# Side-chain replacements in a nanobody against riboflavin kinase

The target was bacterial riboflavin kinase: MKFSAHVISGTGKGKKLGFPTLNLEMSEVPEIEEGVYSCFARLGKGGIRVPAVMHFGSRPTLGTEPSCEVHILDHKIALPPQYLTVELADKIRDIRDFGTSEKLAEQLGKDTEAARAMLCVSC

The starting nanobody, numbered sequentially like the target, was: QVQLQESGGGLVQAGGSLRLSCAASGSSFRILRMGWYRQAPGKEREFVAGINLVGTTKYADSVKGRFTISRDNAKNTVYLQMNSLKPEDTAVYYCAVRDNSNLGGLRFDEGSFQYWGQGTQVTVSS

Co-folded model of the target and the binder:
């Protein structure tokens, strides 16, 4: 499944955990189950296609409202693009409450490694 | 091309158990999803259970609590442990896989799988 959505302002909470994210306009995300997904993201029109992790839903550990957030792997983004094109690969896990932000950060690291494996980043 | 070798089917009495296996070979790509479908005579093929590379599972409502899917990533092999079998579980069971060479849909529907086994018969007698 492939879709495009505009990048909007977020809360910045992922960045504080070491996993900065690009927030997507929720009305432009297709009807899919909430969860954490491996994906490729294209940064704007004609931009590079990079491996990523998409979080679609709430973050109960942080008490946030539902959102769609994309964490880019292994790349630094100087300026956020106006939109992303997302190509979903597979679901990593369901949304869960990890109790503490520290345990959530540990799980975000595991999600990154799951995405590398699924996307064959080193192939 | 990926080749799928299914085993474990057969005849069993109601209440009994069977364990299906399916080994995938010949892929140059990482196997992302593995699953089981079944087709009874005169019916459409239906989803039974699926599992992805990191162990995330899905089950059809009709088999939840009775069937368990698992996989061995080192052997590229998926298993279906079928307990408390009923006559309505009688069908040909098909193994299906998807590798990461083509990113398909996210649902466990037939369109998201690239490779299919020949099927193994499971017959549950009353």
């Amino acid at each position: 499944m492939k879709f495009s959505a505009h990048v909007i302002s977020g809360t910045g909470k992922g960045k504080k955990l070491g996993f900065p994210t690009l927030n997507l306009e929720m009305s432009e995300v297709p009807e899919i189950e909430e969860g954490v997904y491996s994906c490729f993201a294209r940064l704007g029109k004609g931009g590079i296609r990079v491996p990523a992790v998409m979080h679609f839903g709430s973050r109960p550990t942080l008490g946030t409202e539902p959102s769609c957030e994309v964490h880019i792997l292994d790349h630094k983004i100087a300026l956020p693009p106006q939109y992303l094109t997302v190509e979903l690969a597979d679901k990593i896990r369901d949304i869960r409450d990890f109790g503490t932000s520290e345990k959530l950060a540990e799980q975000l690291g595991k999600d990154t490694e799951a995405a590398r494996a699924m996307l064959c980043v080193s192939c | 091309q990926v080749q799928l070798q299914e085993s474990g089917g057969g005849l069993v009495q109601a209440g009994g158990s069977l364990r299906l296996s399916c080994a995938a070979s010949g892929s140059s790509f990482r196997i992302l999803r593995m699953g089981w479908y079944r087709q009874a005579p005169g019916k459409e093929r239906e989803f039974v259970a699926g599992i992805n590379l990191v162990g995330t599972t899905k089950y059809a409502d009709s088999v939840k609590g009775r069937f368990t899917i698992s996989r061995d990533n080192a052997k590229n092999t998926v298993y279906l442990q079928m307990n408390s079998l009923k006559p309505e579980d009688t069908a040909v069971y098909y193994c299906a896989v998807r590798d990461n060479s083509n990113l398909g849909g996210l649902r466990f529907d037939e369109g998201s799988f690239q490779y299919w086994g020949q099927g193994t018969q499971v017959t549950v007698s009353s």

All structures and outcomes described here were computed predictions rather than experimental measurements.

## CDR1 and the target's helix and strand

Arg30Phe was a predicted loss for binding relative to the starting design, the initial reference. The binder's Arg30 had donated a hydrogen bond to the backbone of Ala117, in a target helix. Phenylalanine has no side-chain donor, which may explain the loss, although the mutant could not be placed reliably on the target.

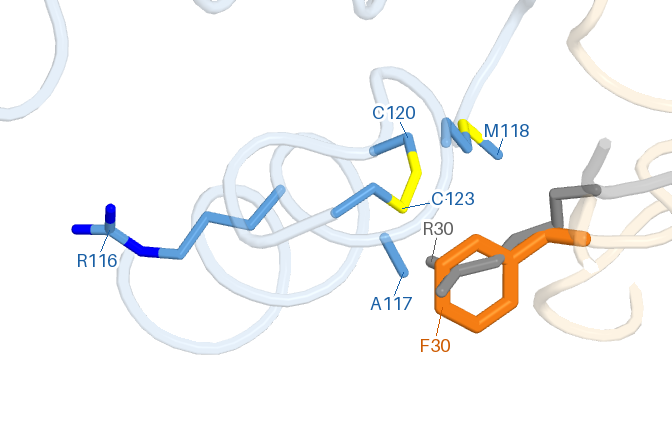
Arg30Phe, with the old side chain in gray, the new in orange, and target residues including Ala117, Met118 and Cys120 in blue. In every panel, a dashed line is a polar contact in that particular model; the text follows the consensus of the predictions, so the two can differ.

The Leu32Phe mutant underperformed the reference in predicted binding. The binder's Leu32 had rested against target Met118. A rigid ring may have been too large for that space, but the modelled complex was too uncertain to confirm this.

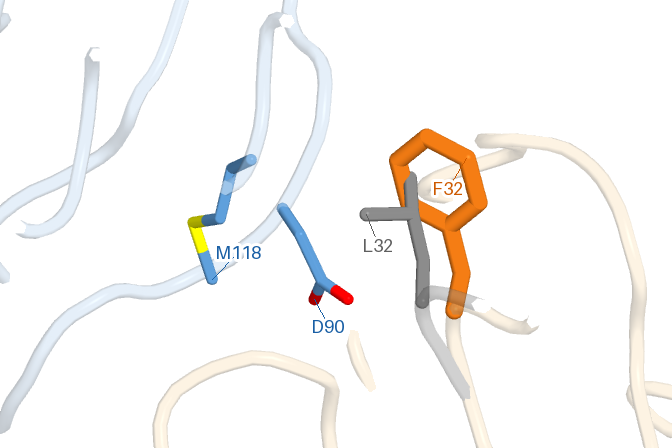
Leu32Phe beside target Asp90 and Met118.

In the model, Arg33Leu rendered the binder less sticky toward the target. Arg33 had lain against target Asp90, formed a salt bridge with it and hydrogen-bonded to the backbone of Ala89. Leucine could supply neither polar interaction, though without a dependable structure the cause remained open. The starting design stayed the reference.

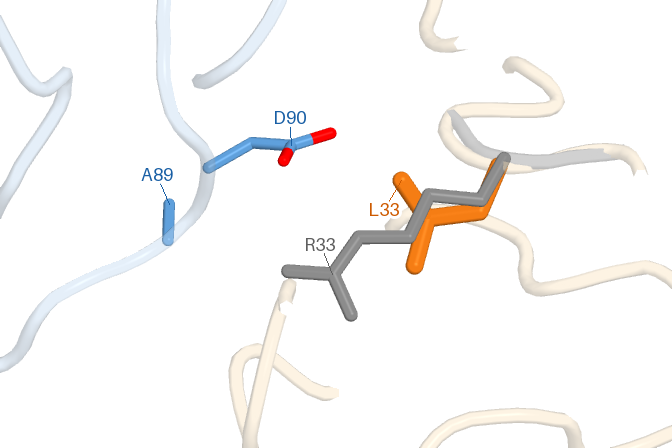
Arg33Leu, superimposed on the earlier pose, with target Ala89 and Asp90.

## CDR3 near target Tyr37 and Met1

With Phe108Leu, the binder was expected to bind far better. Phe108 had made no consistent target contact, whereas leucine settled against target Tyr37 and Leu88. The binder's Leu106 exchanged its Tyr37 contact for a main-chain hydrogen bond with target Met1. Binder Arg30 and Leu32 gained packing against target Cys120 and Ala89, respectively, while binder Asn52 and Leu103 lost theirs against Asp90 and Glu87. The smaller, branched side chain probably fitted this hydrophobic patch better and let the loop reseat. This mutant became the reference.

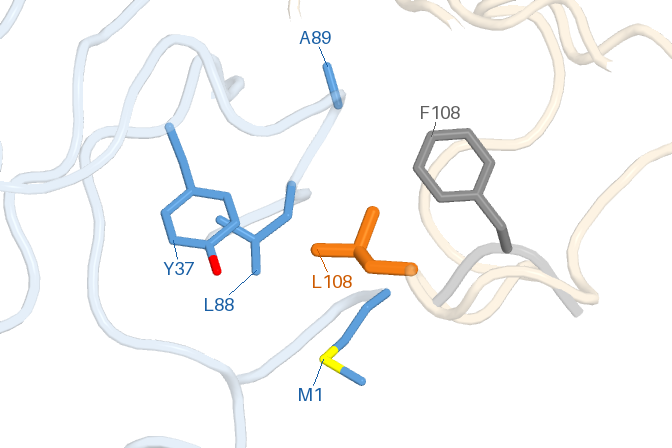
Phe108Leu, with the old binder superimposed on the new pose, near target Met1, Tyr37, Leu88 and Ala89.

Predicted binding after Leu106Met was essentially unchanged, and the reference was kept. Both residues bonded to target Met1 through the main chain, an interaction that presumably depended little on which of these similar side chains was attached.

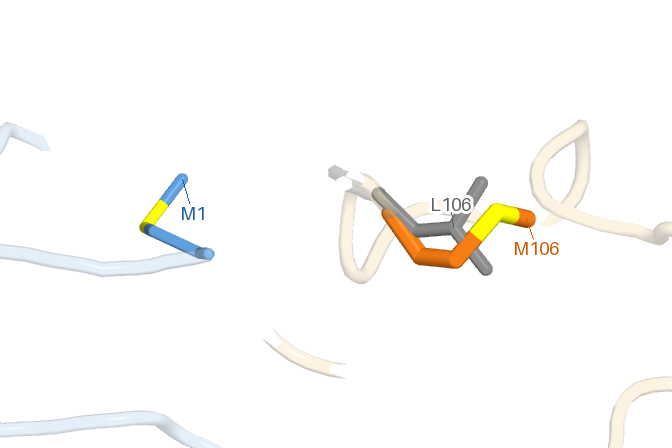
Leu106Met beside target Met1.

## CDR2 and CDR3 across the helix and strands

Leu53Phe/Leu103Val amounted to a large predicted loss. In CDR2, Phe53 still touched target Ala117 and Met118. In CDR3, Val103 still touched target Phe40 and Ala89, but lacked the main-chain hydrogen bond that Leu103 had made with Met1. Either the missing bond or a poorer fit of the ring against the helix could have been responsible.

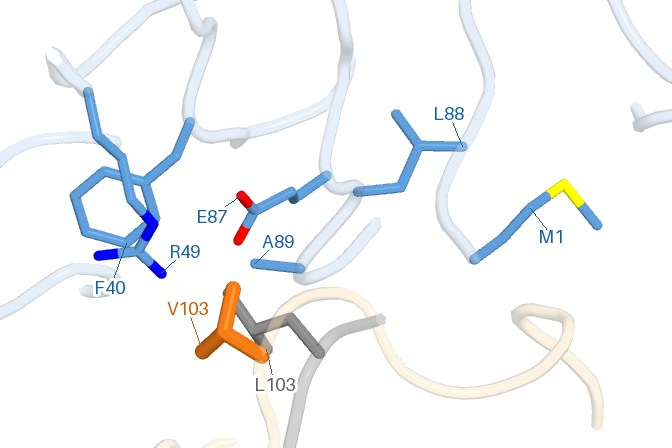
Leu103Val among target residues including Met1, Phe40 and Ala89.

The Lys58Trp/Leu103Ile mutant outperformed the reference in computed binding. Binder position 58 traded a salt bridge with target Glu33 for packing against Lys91, whose long aliphatic stem suits an indole ring. Ile103 kept the contacts with target Phe40 and Ala89 and added Glu87. It lost the bond to Met1, but the binder's Gly104 gained main-chain bonds with target Met1 and Lys2. Binder Arg98 also gained a salt bridge with target Asp90, while Arg30 left target Cys120. Neither replacement could be credited alone, and both were carried forward.

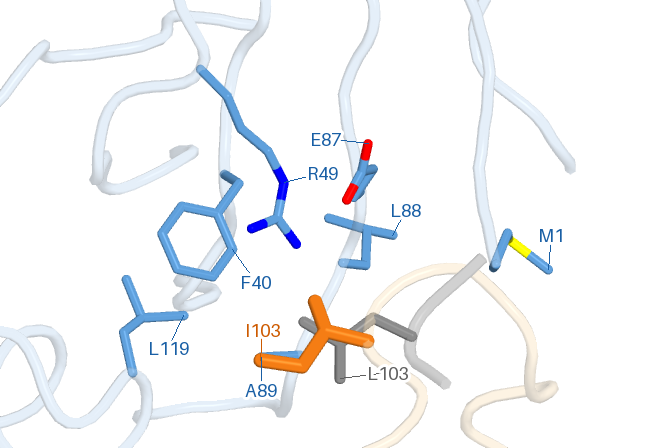
Leu103Ile among target residues including Phe40, Glu87 and Ala89.

Glu110Gly left the modelled binder about as sticky as before and was not retained. Neither residue at this CDR3 position engaged the target consistently. The binder's Arg98 lost its hydrogen bond to the backbone of target Ala89, suggesting that this bond contributed little.

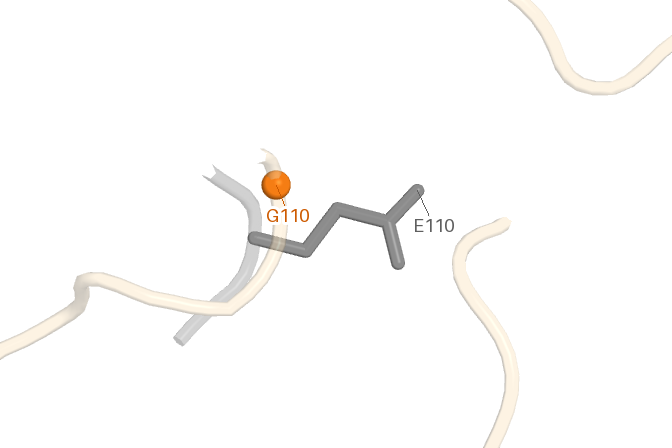
Glu110Gly, with no target residue near enough to be drawn.

When Leu53Gln/Ile103Phe was made, the binder was predicted to bind far worse. Gln53 touched target Ala117 and hydrogen-bonded to its backbone, but gave up leucine's packing against Met118. Phe103 kept target Phe40 and Ala89, exchanged Glu87 for Leu119 and bonded to the Met1 backbone. Binder Gly104 lost its bond with target Lys2, and Arg30 regained target Cys120. A polar amide may have suited the hydrophobic helix surface poorly, or the ring may have displaced CDR3.

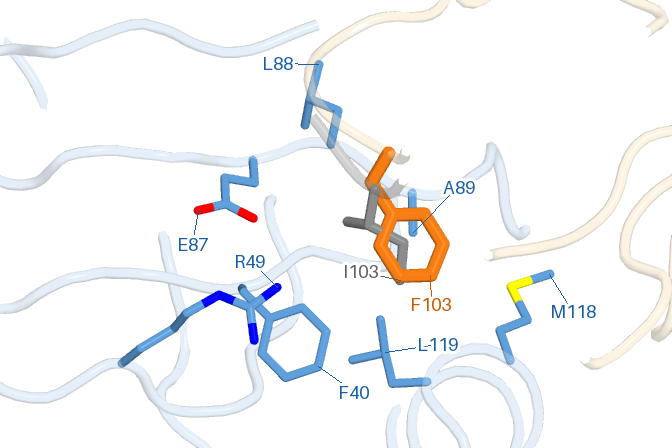
Ile103Phe among target residues including Phe40, Ala89 and Leu119.

## Target Asp90 and its flanking surfaces

Arg33Ile/Asn52Ile was a large loss for predicted binding. In the reference, Arg33 had paired with target Asp90, and Asn52 had hydrogen-bonded to the backbone of target Lys91. Isoleucine side chains could do neither and may have left these polar groups without partners, although no reliable binding arrangement emerged.

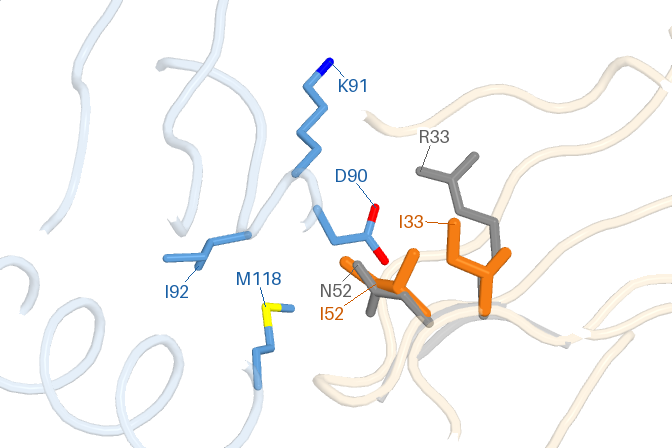
Arg33Ile/Asn52Ile, superimposed on the earlier pose, with target Asp90, Lys91, Ile92 and Met118.

The Arg33Glu/Leu106Phe mutant fell far short of the reference in modelled affinity. Glu33 replaced the salt bridge with a negative charge close to target Asp90. Phe106 spread across target Tyr37, Leu88, Ala89 and Asp90 but lost the main-chain bond with Met1. Binder Gly104 and Leu108 also parted from target Lys2 and Leu88, respectively. Charge repulsion and crowding within CDR3 were both plausible causes.

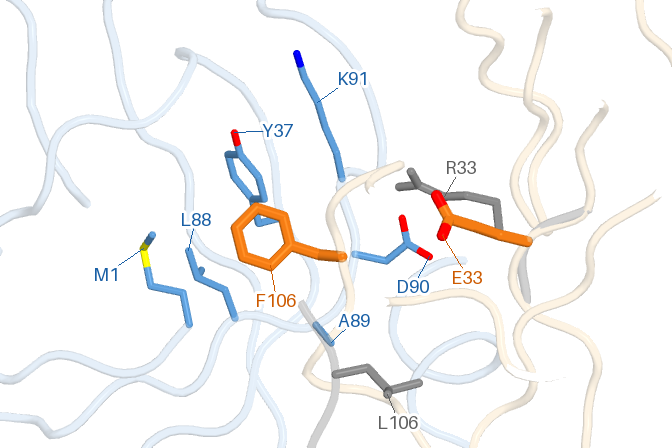
Arg33Glu/Leu106Phe, with the old binder superimposed on the new pose, near target residues including Tyr37, Leu88 and Asp90.

In the prediction, Val54Ile/Leu108Trp made the binder far less sticky. Ile54 met the same target residues as valine had: Ile92, Ala114 and Met118. Trp108, however, lost leucine's hold on target Tyr37 and Leu88. Hydrogen bonds from binder Asn100, Gly104 and Leu106 to target Met118, Lys2 and Met1 also disappeared, despite new packing by binder Arg30, Asn52 and Leu106. The resemblance to the original Phe108 suggested that aromatic bulk fitted poorly here, although a contribution from Ile54 could not be excluded.

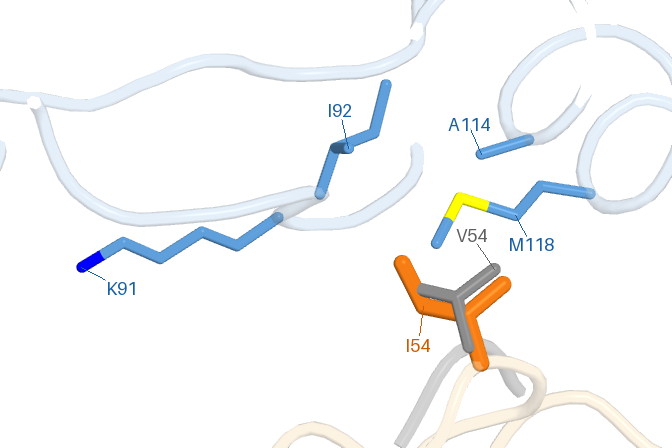
Val54Ile beside target Lys91, Ile92, Ala114 and Met118.

With Arg33Ala, the binder was expected to bind about equally well, and the reference was retained. Alanine only grazed target Asp90, and binder Arg98 lost its bond to target Ala89. In apparent compensation, binder Leu32 reached Asp90, while Asn52 gained a hydrogen bond to the backbone of target Ile92 and packing against Met118. The salt bridge from position 33 was thus dispensable in this background, so the earlier losses there may have involved shape or repulsion.

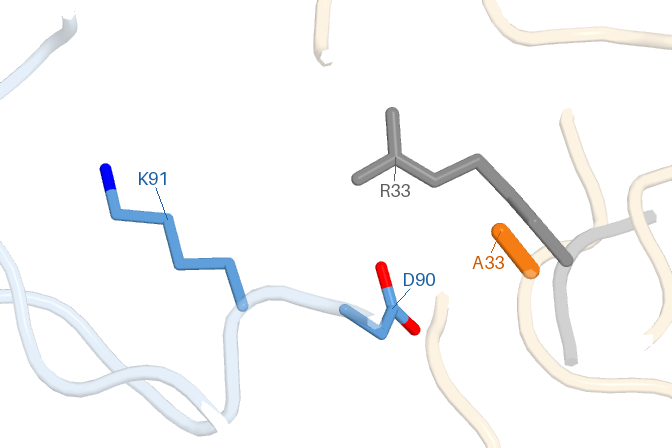
Arg33Ala beside target Asp90 and Lys91.

## The middle of CDR3

Computed binding after Arg107Met was greatly reduced. The binder's Arg107 had only brushed target Met1, and the mutant could not be positioned with confidence. The contacts did not explain so large an effect.

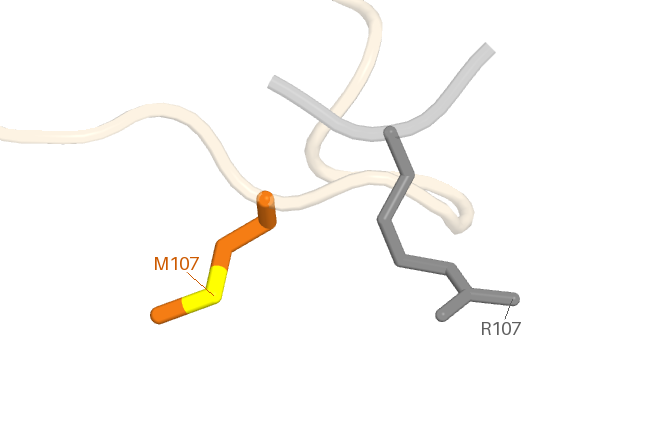
Arg107Met, superimposed on the earlier pose, with no target residue near enough to be drawn.

Asn100Val/Gly104Arg represented a large predicted loss. Val100 lay against target Met118 and Cys120 but lacked asparagine's hydrogen bond to the Met118 backbone. Gly104 had formed main-chain bonds with target Met1, Lys2 and Leu88, whereas arginine merely skimmed Glu87. Binder Leu106 gained packing, but Arg30, Trp58 and Arg98 lost their respective contacts with target Ala117, Lys91 and Ala89. Glycine's lack of a side chain probably allowed the backbones to approach closely, though neither replacement was tested alone.

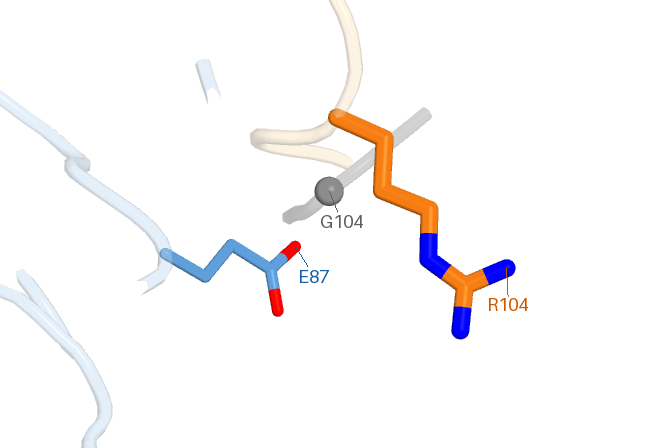
Gly104Arg, with the old binder superimposed on the new pose, beside target Glu87.

## CDR2 beside target Ile92

The Thr56Ile/Glu110Gly mutant outperformed the reference in predicted binding and replaced it. Thr56 had hydrogen-bonded to the backbone of target Ile92, whereas isoleucine made only glancing contact with Ile92 and Arg93. Binder position 110 remained disengaged. Because Glu110Gly alone had been neutral, Thr56Ile was the likelier source of the gain, by itself or in combination.

Elsewhere, binder Leu32 gained contact with target Asp90, and Asn52 with target Ile92 and Met118, while binder Val54 and Arg98 lost their contacts with Met118 and Ala89. Much the same shifts had accompanied the neutral Arg33Ala, so they did not fully explain the improvement.

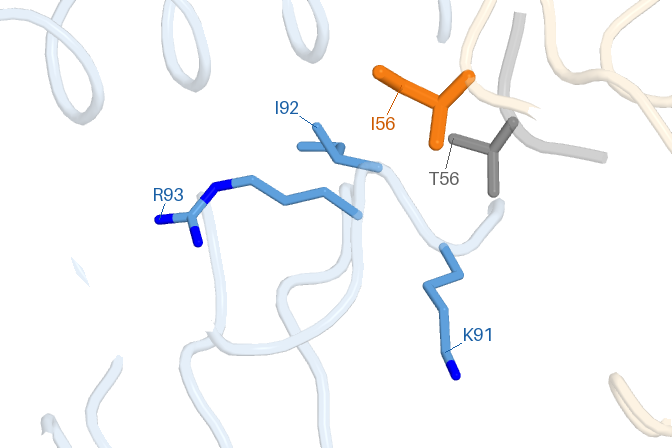
Thr56Ile beside target Lys91, Ile92 and Arg93.

## The interface as a whole

The best design carried Thr56Ile/Lys58Trp/Leu103Ile/Phe108Leu/Glu110Gly. Its interface was modelled with confidence, and it was predicted to bind far better than the starting nanobody.

Its sequence was: QVQLQESGGGLVQAGGSLRLSCAASGSSFRILRMGWYRQAPGKEREFVAGINLVGITWYADSVKGRFTISRDNAKNTVYLQMNSLKPEDTAVYYCAVRDNSNIGGLRLDGGSFQYWGQGTQVTVSS

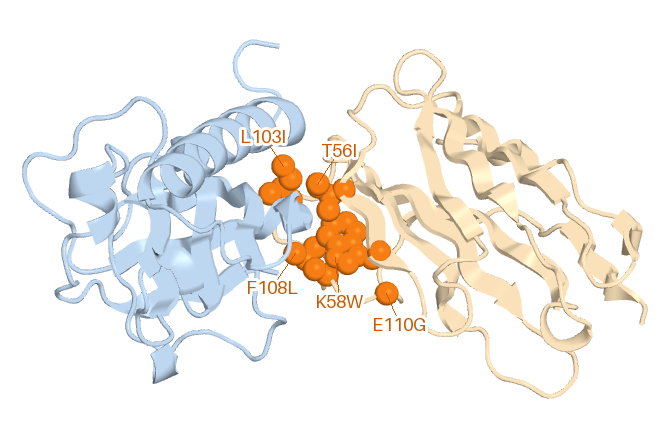
The final complex, with the target in pale blue, the binder in pale orange and the side chains that differ from the start as orange spheres.

The predictions favored medium-sized aliphatic side chains on the target's strands: binder Leu108 against Tyr37, Leu88 and Ala89, the clearest single gain, and Ile103 against Phe40, Glu87 and Ala89. Ile103 was favored together with Trp58, which finally lay against target Lys91 and hydrogen-bonded to Asp94. Binder Leu32, Leu53 and Val54 covered the hydrophobic helix surface, and isoleucine appeared preferable to threonine at position 56.

The favored polar contacts mostly engaged the target's backbone, through the side chains of binder Arg30, Asn52 and Asn100 and the main chain of Gly104 and Leu106. Binder Arg33 and Arg98 paired with target Asp90, although alanine was tolerated at 33. Among single replacements, the predictions disfavored phenylalanine at binder positions 30, 32 and 108, leucine at 33 and methionine at 107. Paired replacements argued, less directly, against aromatic bulk at 53, 103, 106 and 108, valine at 103, glutamine at 53, nonpolar residues at 52 and 100, a negative charge facing target Asp90, and a large side chain in place of Gly104.